Substitutions in a nanobody against dihydrodipicolinate reductase

The target, dihydrodipicolinate reductase from Rhodobacterales: MFTTLRLGLAACLTAMLPAMAAAELAKLDSRSGFVTAVAGKTLAIPLYGIRLQVSGDGKIRGKAVGRPVKGDWTWQGGFFCRTLFWGEREFPYNCQRVDLGGDTIRFTSDRGAGRSADFDLR

The starting nanobody: QVQLQESGGGLVQTGGSLRLSCKASGRSISTYDMAWSRQAPGKQREFVASIFWSDGSPYYSGSVKGRFTVSRDNAKETVYLQMNDLKPEDSAVYYCAALDFEGGTGILDFTDYWGRGTQVTVSS

Predicted starting complex, target first:
Amino acid sequence: MFTTLRLGLAACLTAMLPAMAAAELAKLDSRSGFVTAVAGKTLAIPLYGIRLQVSGDGKIRGKAVGRPVKGDWTWQGGFFCRTLFWGEREFPYNCQRVDLGGDTIRFTSDRGAGRSADFDLR
Amino acid sequence: QVQLQESGGGLVQTGGSLRLSCKASGRSISTYDMAWSRQAPGKQREFVASIFWSDGSPYYSGSVKGRFTVSRDNAKETVYLQMNDLKPEDSAVYYCAALDFEGGTGILDFTDYWGRGTQVTVSS
């Protein structure tokens, strides 16, 4: 006596929470957009103990791997251009492409042709 | 290329101590800043401690300051992390890193070399 148990077609009422689309990084084109993104925020790479503040008055301050960071920046032609010191080490003047998405800000050196670094905005 | 191998991890009770070692090979680490990071399950890897090549000065995250001590022995190509008063929240894979900041062009730009990690488990 074989009873075939057929599971009825239950409409799957999984409450599909909408997948929150990960914000794609998009280029920041304006100084005002850049300042809005960074003002009052900490730019962090926790892996290396990097915590920086970039202020609308053109200053960079913070610490990286236990040494102080001091710098100056300007916005030129859609690029973030900066000179900075990490402790005694001078990092040369460089203009960088800036991309933003969600709580991530990316700086790409050499006007976008160089290396990238991603910071958490906190 | 620098190659790094961590050792000294294991199981320890709350309040106990461990000493981690990070042995370097391939190149001397005498001119590299050295760091320790850790990653607990489900968390981002986080900075623990660093020690600078130029003056040997250490730096610690707030969560470990006063309990952990970083040191280096350049003659042995080794960096140490002495961990005292261990807590369950210190349980993680601990990674050693060598950091080369020479010639950076980004906001902060460097080359990093990482070990495979060593597991530290602190039981109640």

The site lies mostly on target strands, which present nonpolar residues such as Ile50, Leu52, Trp86, Phe91 and Phe119 alongside Arg67, Arg89 and Arg115. Loops contribute Pro46 to Tyr48, Val65 and Gly66. Numbering is sequential along each chain, not by an antibody scheme, and every substitution is in the binder. All structures and outcomes here come from computation, with no experiment behind them.

Trial 1. Problem: Tyr59 rests on target Gly66, Phe101 on target Val65, Trp86, Arg89 and Phe91, and Gly104 grazes that same Phe91. How do Tyr59His, Phe101Leu and Gly104Phe compare with the start? Solution: Predicted binding is essentially unchanged, so the start remains the running best. Leu101 gives up target Val65 and Phe91, but Phe104 packs on the latter and His59 hydrogen-bonds to the target's Gly66 backbone. Gains and losses may cancel.

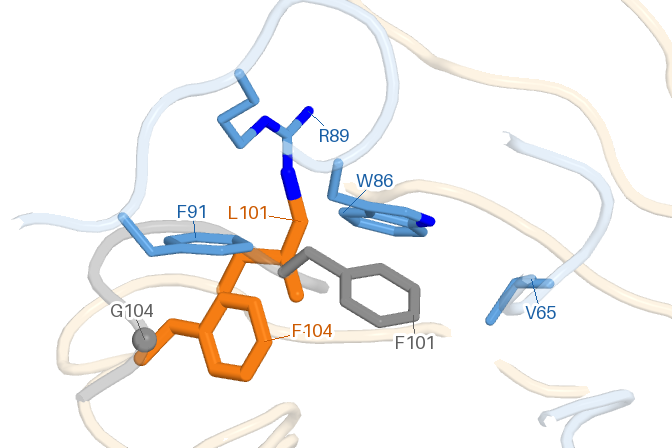
Phe101Leu and Gly104Phe near target Val65, Trp86, Arg89 and Phe91, with old side chains gray, new ones orange and target residues blue. Here and below, any dashes link polar atoms that lie close in one sampled model; a bond that most other predictions lack is treated as absent in the text.

Trial 2. Problem: Asp55 in CDR2 forms a salt bridge with target Arg67. What does Asp55Asn do? Solution: Predicted binding is about the same, and Asp55 stays. The neutral amide only brushes the arginine, suggesting that this bridge contributes little in the starting design.

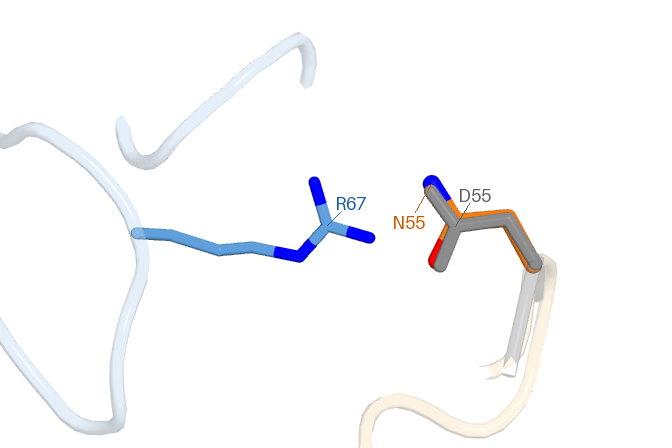
Asp55Asn beside target Arg67.

Trial 3. Problem: Ile107 in CDR3 packs on target Leu52, Phe107 and Phe119, and its backbone hydrogen-bonds to target Gln96. Does Ile107Leu matter? Solution: The design is predicted to bind better and becomes the running best. Leu107 lies against different target residues, Ala64, Val69, Trp86 and Phe91, while framework Arg45 gains a backbone hydrogen bond to target Leu47. Moving the side chain's branch away from the backbone probably lets the loop settle differently.

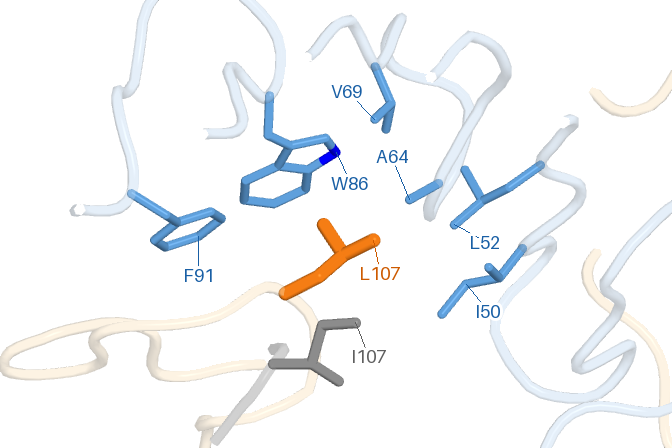
Ile107Leu, with the old binder laid onto the new pose, among target Ile50, Leu52, Ala64, Val69, Trp86 and Phe91.

Trial 4. Problem: Gly104 and Gly106 make only glancing contacts, while Leu108 now packs on target Ile45, Tyr48, Ile50 and Ala117. What follows from Gly104Val, Gly106Phe and Leu108Phe? Solution: Predicted binding is much stronger, and all three are carried forward. Val104's backbone hydrogen-bonds to target Arg89, Phe106 covers target Ser109 and Arg115 to Ala117, and Phe108 reaches target Ile50, Leu52 and Phe119. Added burial and a less flexible loop are plausible reasons, though no single substitution can be credited.

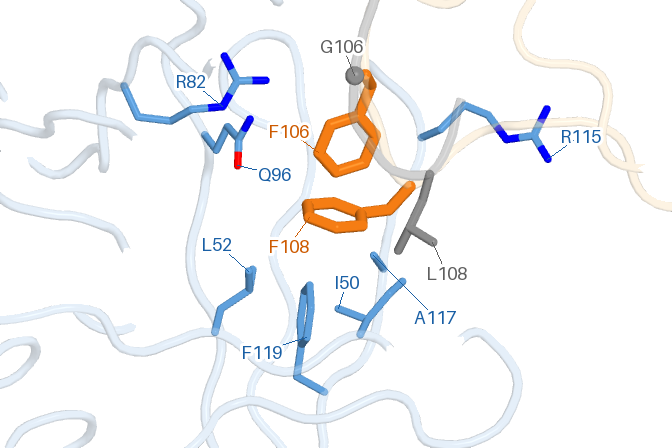
Leu108Phe and Gly106Phe with target Ile50, Leu52, Arg82, Gln96, Arg115, Ala117 and Phe119.

Trial 5. Problem: Ser28 in CDR1 has no lasting contact, and Ser54 and Ser57 skim target Arg67. How do Ser28Thr, Ser54Asp and Ser57Gly fare? Solution: This variant is predicted to bind far worse and is dropped. Asp54 forms salt bridges with target Arg67 and Arg89, yet the framework loses hydrogen bonds to target Pro46 and Leu47, and Tyr59 loses its bond to target Arg67. Those losses may outweigh the new charge pairs.

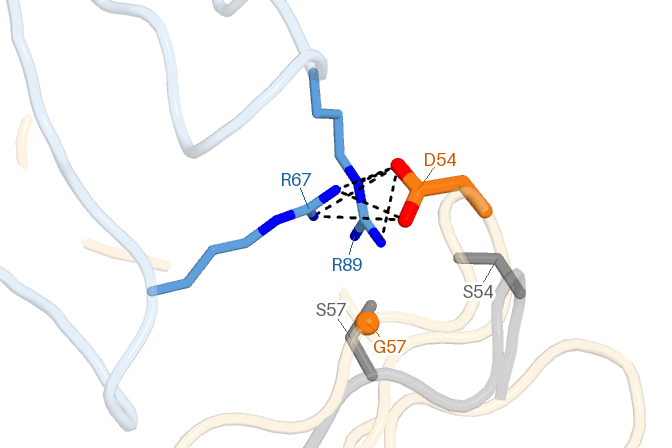
Ser54Asp and Ser57Gly near target Arg67 and Arg89.

Trial 6. Problem: Phe101 packs on target Trp86, Thr105 grazes target Arg82 and Phe91, and Phe110 leans on target Tyr48. What happens with Phe101Leu, Thr105Leu and Phe110Leu? Solution: Predicted binding is greatly reduced, so the running best stands. The model cannot place the binder reliably, leaving no contacts to explain the result. Leu101 was tolerated in trial 1, so the other substitutions or the remodelled loop may be responsible.

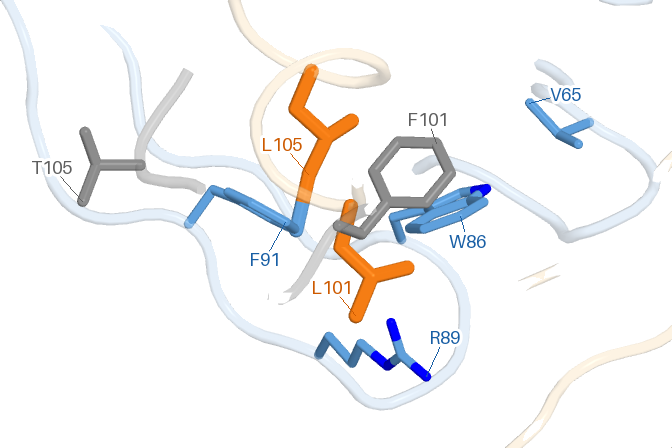
Phe101Leu and Thr105Leu with target Val65, Trp86, Arg89 and Phe91.

Trial 7. Problem: Besides touching target Trp86, Phe101 hydrogen-bonds through its backbone to target Arg89. What is the effect of Phe101His alone? Solution: Predicted binding is much weaker, and Phe101 stays. Histidine keeps the backbone bond but loses the tryptophan contact, and Phe106 lets go of target Arg115 and Ser116. A smaller, polar ring seems a poor partner for this nonpolar surface.

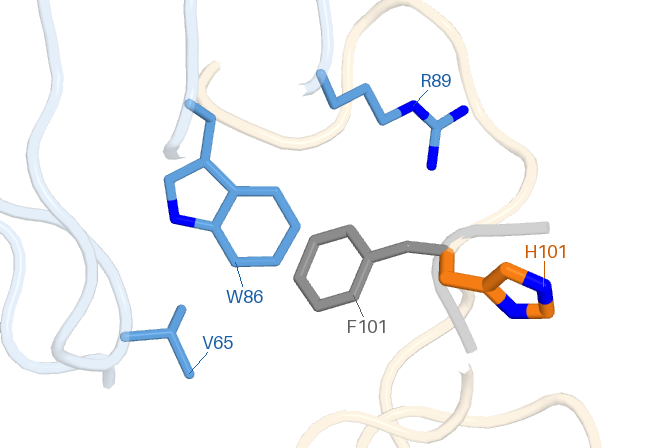
Phe101His beside target Val65, Trp86 and Arg89.

Trial 8. Problem: Phe52 packs on target Val65, Arg67 and Trp86, Phe101 on the same tryptophan, and Phe110 on target Tyr48. Where do Phe52His, Phe101Ile and Phe110Ile lead? Solution: The combination is predicted to bind much worse and is discarded. Both isoleucines keep their partners, but His52 holds only target Arg67, adding a hydrogen bond, and Asp55 loses its salt bridge. Thinner coverage of the nonpolar surface is a likely cause, though the blame cannot be divided.

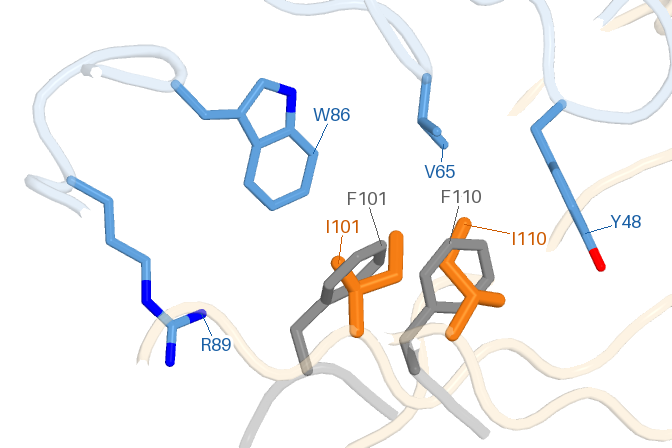
Phe101Ile and Phe110Ile with target Tyr48, Val65, Trp86 and Arg89.

Trial 9. Problem: Asp33 brushes target Trp86, Val104's backbone bonds to target Arg89, and Phe106 covers target Ser109 and Arg115 to Ala117. What comes of Asp33Ala, Val104Ser and Phe106Asp? Solution: Predicted binding is weaker, and none is kept. Ala33 makes little contact and Ser104 preserves the backbone bond. Asp106 trades the ring's packing for a salt bridge to target Arg82 and a hydrogen bond to target Gln96, which may repay less because they compete with water.

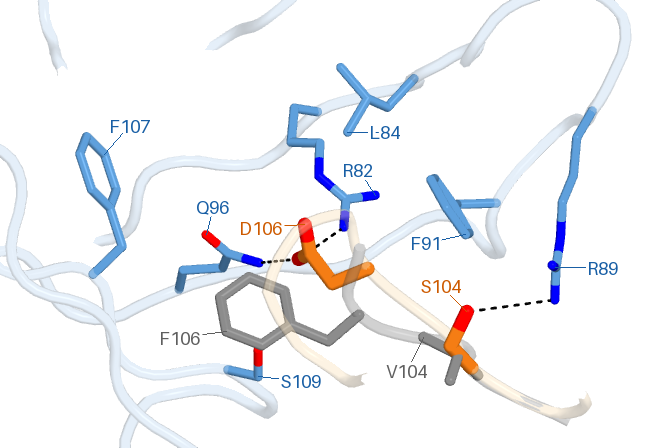
Phe106Asp and Val104Ser near target Arg82, Arg89, Phe91, Gln96 and Ser109.

Trial 10. Problem: Ser54 skims target Arg67, Asp109 forms a salt bridge with target Arg115, and Phe110 packs on target Tyr48. How does the binder respond to Ser54Gly, Asp109Gly and Phe110Leu? Solution: Predicted binding is sharply reduced, leaving the running best in place. Leu110 still meets the tyrosine, but the bridge disappears, the pose shifts and Val104 loses its bond to target Arg89. Losing a charge pair while adding flexible glycines could loosen the fit.

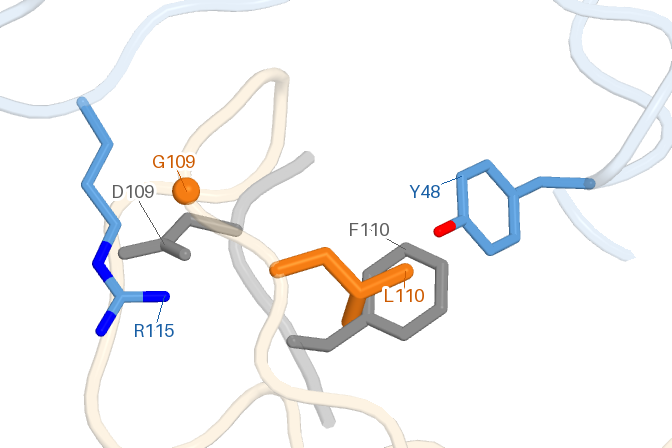
Asp109Gly and Phe110Leu beside target Tyr48 and Arg115.

Trial 11. Problem: Phe52 and Asp55 both engage target Arg67, by packing and by charge, and Val104 bonds to target Arg89. What do Phe52Lys, Asp55Glu and Val104Leu bring? Solution: The design is predicted to bind worse and is set aside. Leu104 adds packing on target Phe91, but Glu55 finds no steady partner, and Lys52 abandons target Val65 and Trp86 while putting a positive charge beside the arginine. Repulsion and lost packing probably contribute.

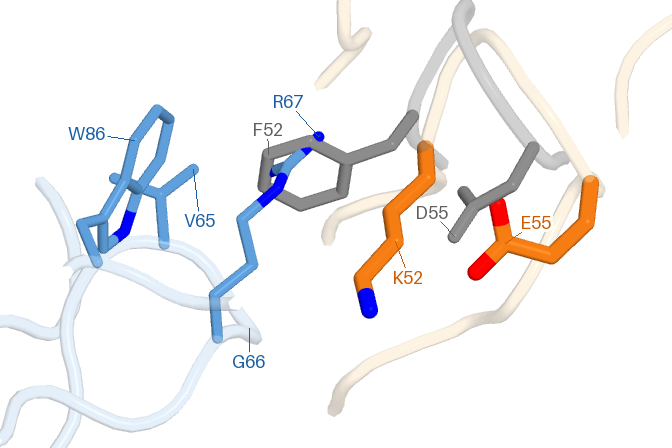
Phe52Lys and Asp55Glu near target Val65, Gly66, Arg67 and Trp86.

Trial 12. Problem: Asp33 grazes target Trp86, Trp53 has no steady contact, and Ser54 skims target Arg67. What results from Asp33Val, Trp53Ser and Ser54Asp? Solution: Predicted binding is improved, making this the running best. Asp54 forms a salt bridge with target Arg67, Val33 lightly touches target Val65 and Trp86, and Ser53 stays clear. The bridge and the removal of charge beside a nonpolar patch may both help. Asp54 also appeared in trial 5, so its company evidently matters.

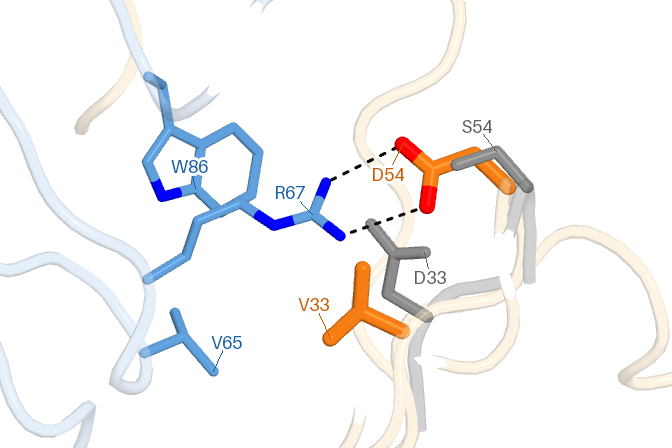
Asp33Val and Ser54Asp with target Val65, Arg67 and Trp86.

Trial 13. Problem: Val33 brushes target Val65, Ser50 packs on that valine and hydrogen-bonds to its backbone, and Phe106 covers target Ser109 and Arg115 to Ala117. What about Val33Thr, Ser50Asp and Phe106Ile? Solution: Predicted binding is far weaker, and all three are dropped. No dependable pose emerges, so contacts cannot settle why. Burying an aspartate against the valine is one possible cost.

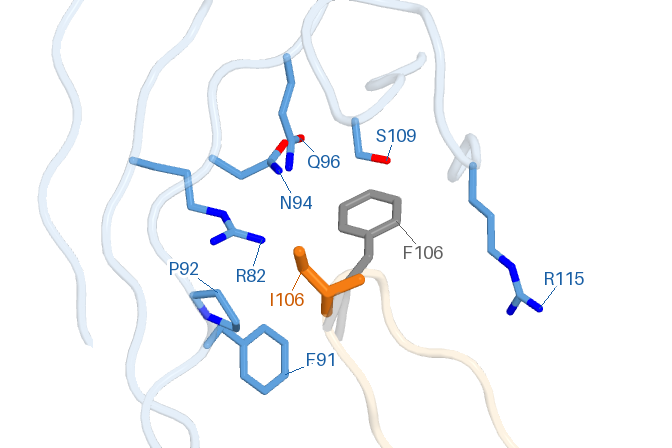
Phe106Ile near target Arg82, Phe91, Gln96, Ser109 and Arg115.

Trial 14. Problem: Asp55 pairs with target Arg67, which Ser57 just reaches, and Gly103 grazes target Arg89. How do Asp55Ser, Ser57Thr and Gly103Ser perform? Solution: The variant is predicted to bind far worse, and the running best holds. Ser55 and Ser103 lack steady contacts, and Phe106 loses target Ser109, Arg115 and Ser116. Since the Asp55 bridge was dispensable in trial 2, a CDR3 disturbed by losing its glycine may be the larger factor.

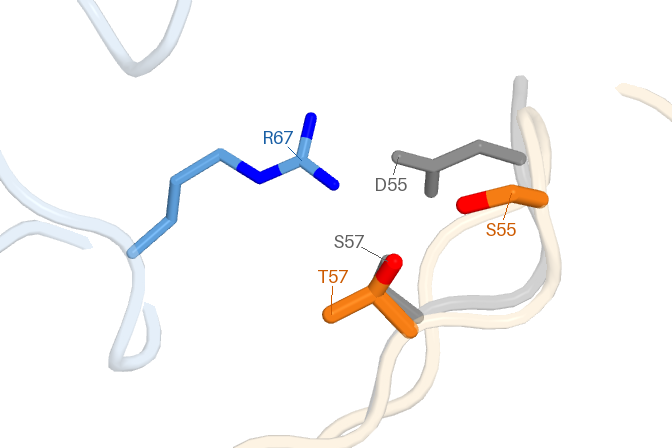
Asp55Ser and Ser57Thr beside target Arg67.

Trial 15. Problem: Ser50 bonds to the target's Val65 backbone, Thr105 grazes target Arg82 and Phe91, and Phe108 sits among target Ile50, Leu52, Leu84, Ala117 and Phe119. What do Ser50Phe, Thr105Met and Phe108Asp do? Solution: Predicted binding is greatly reduced, and none is retained. Asp108 leaves the nonpolar patch, Phe50 replaces the hydrogen bond with packing, and the pose shifts. A carboxylate is probably too costly to bury there, and the bulk at binder position 50 may displace the framework.

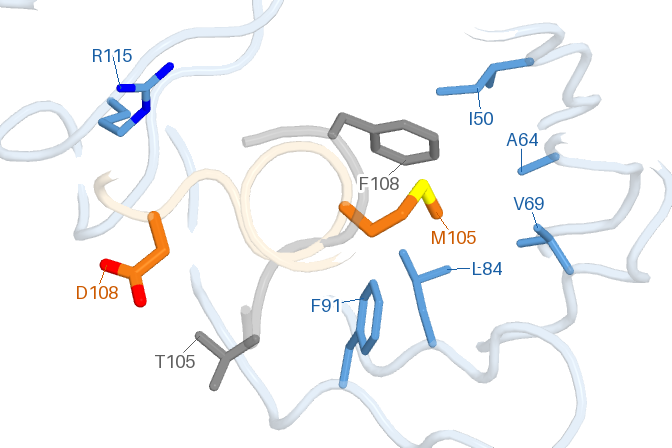
Phe108Asp and Thr105Met, with the old binder laid onto the new pose, near target Ile50, Leu84, Phe91 and Arg115.

Trial 16. Problem: Tyr32 makes no lasting contact, Val104 bonds to target Arg89, and Phe108 occupies the nonpolar patch. How do Tyr32Phe, Val104Ser and Phe108Leu compare? Solution: Predicted binding is weaker, so they are not adopted. Ser104 keeps the backbone bond, but Leu108 misses target Leu52 and Leu84 while picking up target Ile45, and Phe106 loses much of its packing. The larger ring at 108 may seat the loop better, though it is not tested alone.

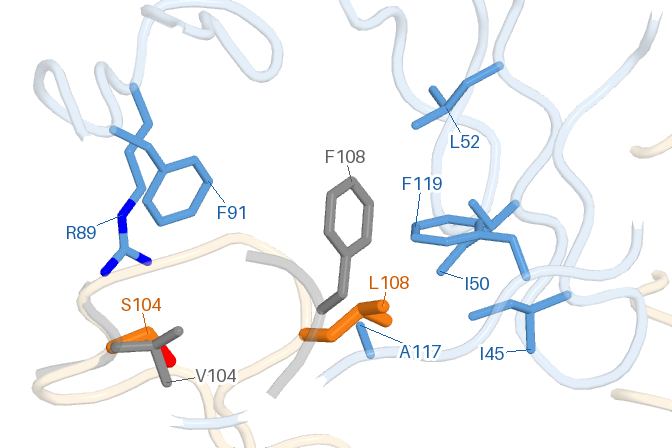
Phe108Leu and Val104Ser with target Ile45, Ile50, Leu52, Arg89, Phe91, Ala117 and Phe119.

The best design overall comes from trial 12. It carries Asp33Val, Trp53Ser, Ser54Asp, Gly104Val, Gly106Phe, Ile107Leu and Leu108Phe, has a confidently modelled interface, and is predicted to bind far better than the start.

Its sequence: QVQLQESGGGLVQTGGSLRLSCKASGRSISTYVMAWSRQAPGKQREFVASIFSDDGSPYYSGSVKGRFTVSRDNAKETVYLQMNDLKPEDSAVYYCAALDFEGVTFLFDFTDYWGRGTQVTVSS

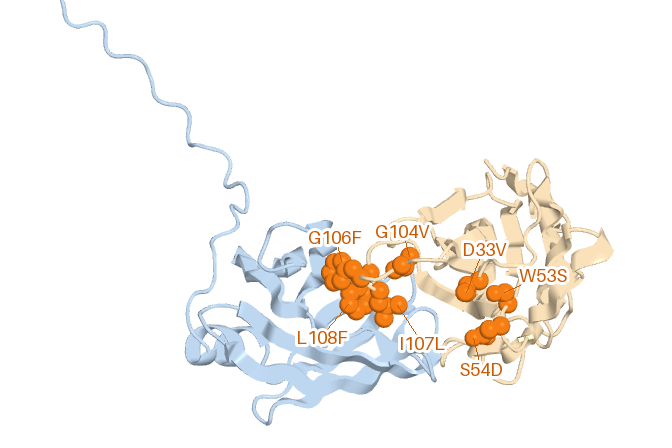
The final complex, with the target pale blue, the binder pale orange and side chains that differ from the start as orange spheres.

The predictions favor a nonpolar CDR3 spread across the target's strands: Phe108 on the patch around target Ile50, Leu52 and Phe119, Leu107 and Phe101 against target Trp86, and Phe106 over target Arg115 to Ala117. The binder's Phe47, Phe110 and Trp114 gather around target Tyr48, with Phe52 and a small, hydrogen-bonding Ser50 in CDR2. Acidic side chains suit the target's arginines, with Asp54 and Asp55 facing Arg67 and Asp109 facing Arg115, although a salt bridge alone guarantees nothing.

The predictions disfavor histidine at binder position 101 and, less certainly because these come in combinations, aspartate at 106 or 108, lysine at 52, and charge or bulk at 50. New polar contacts appear to be a poor trade when they cost nonpolar packing or the framework's hydrogen bonds to target Pro46 and Leu47.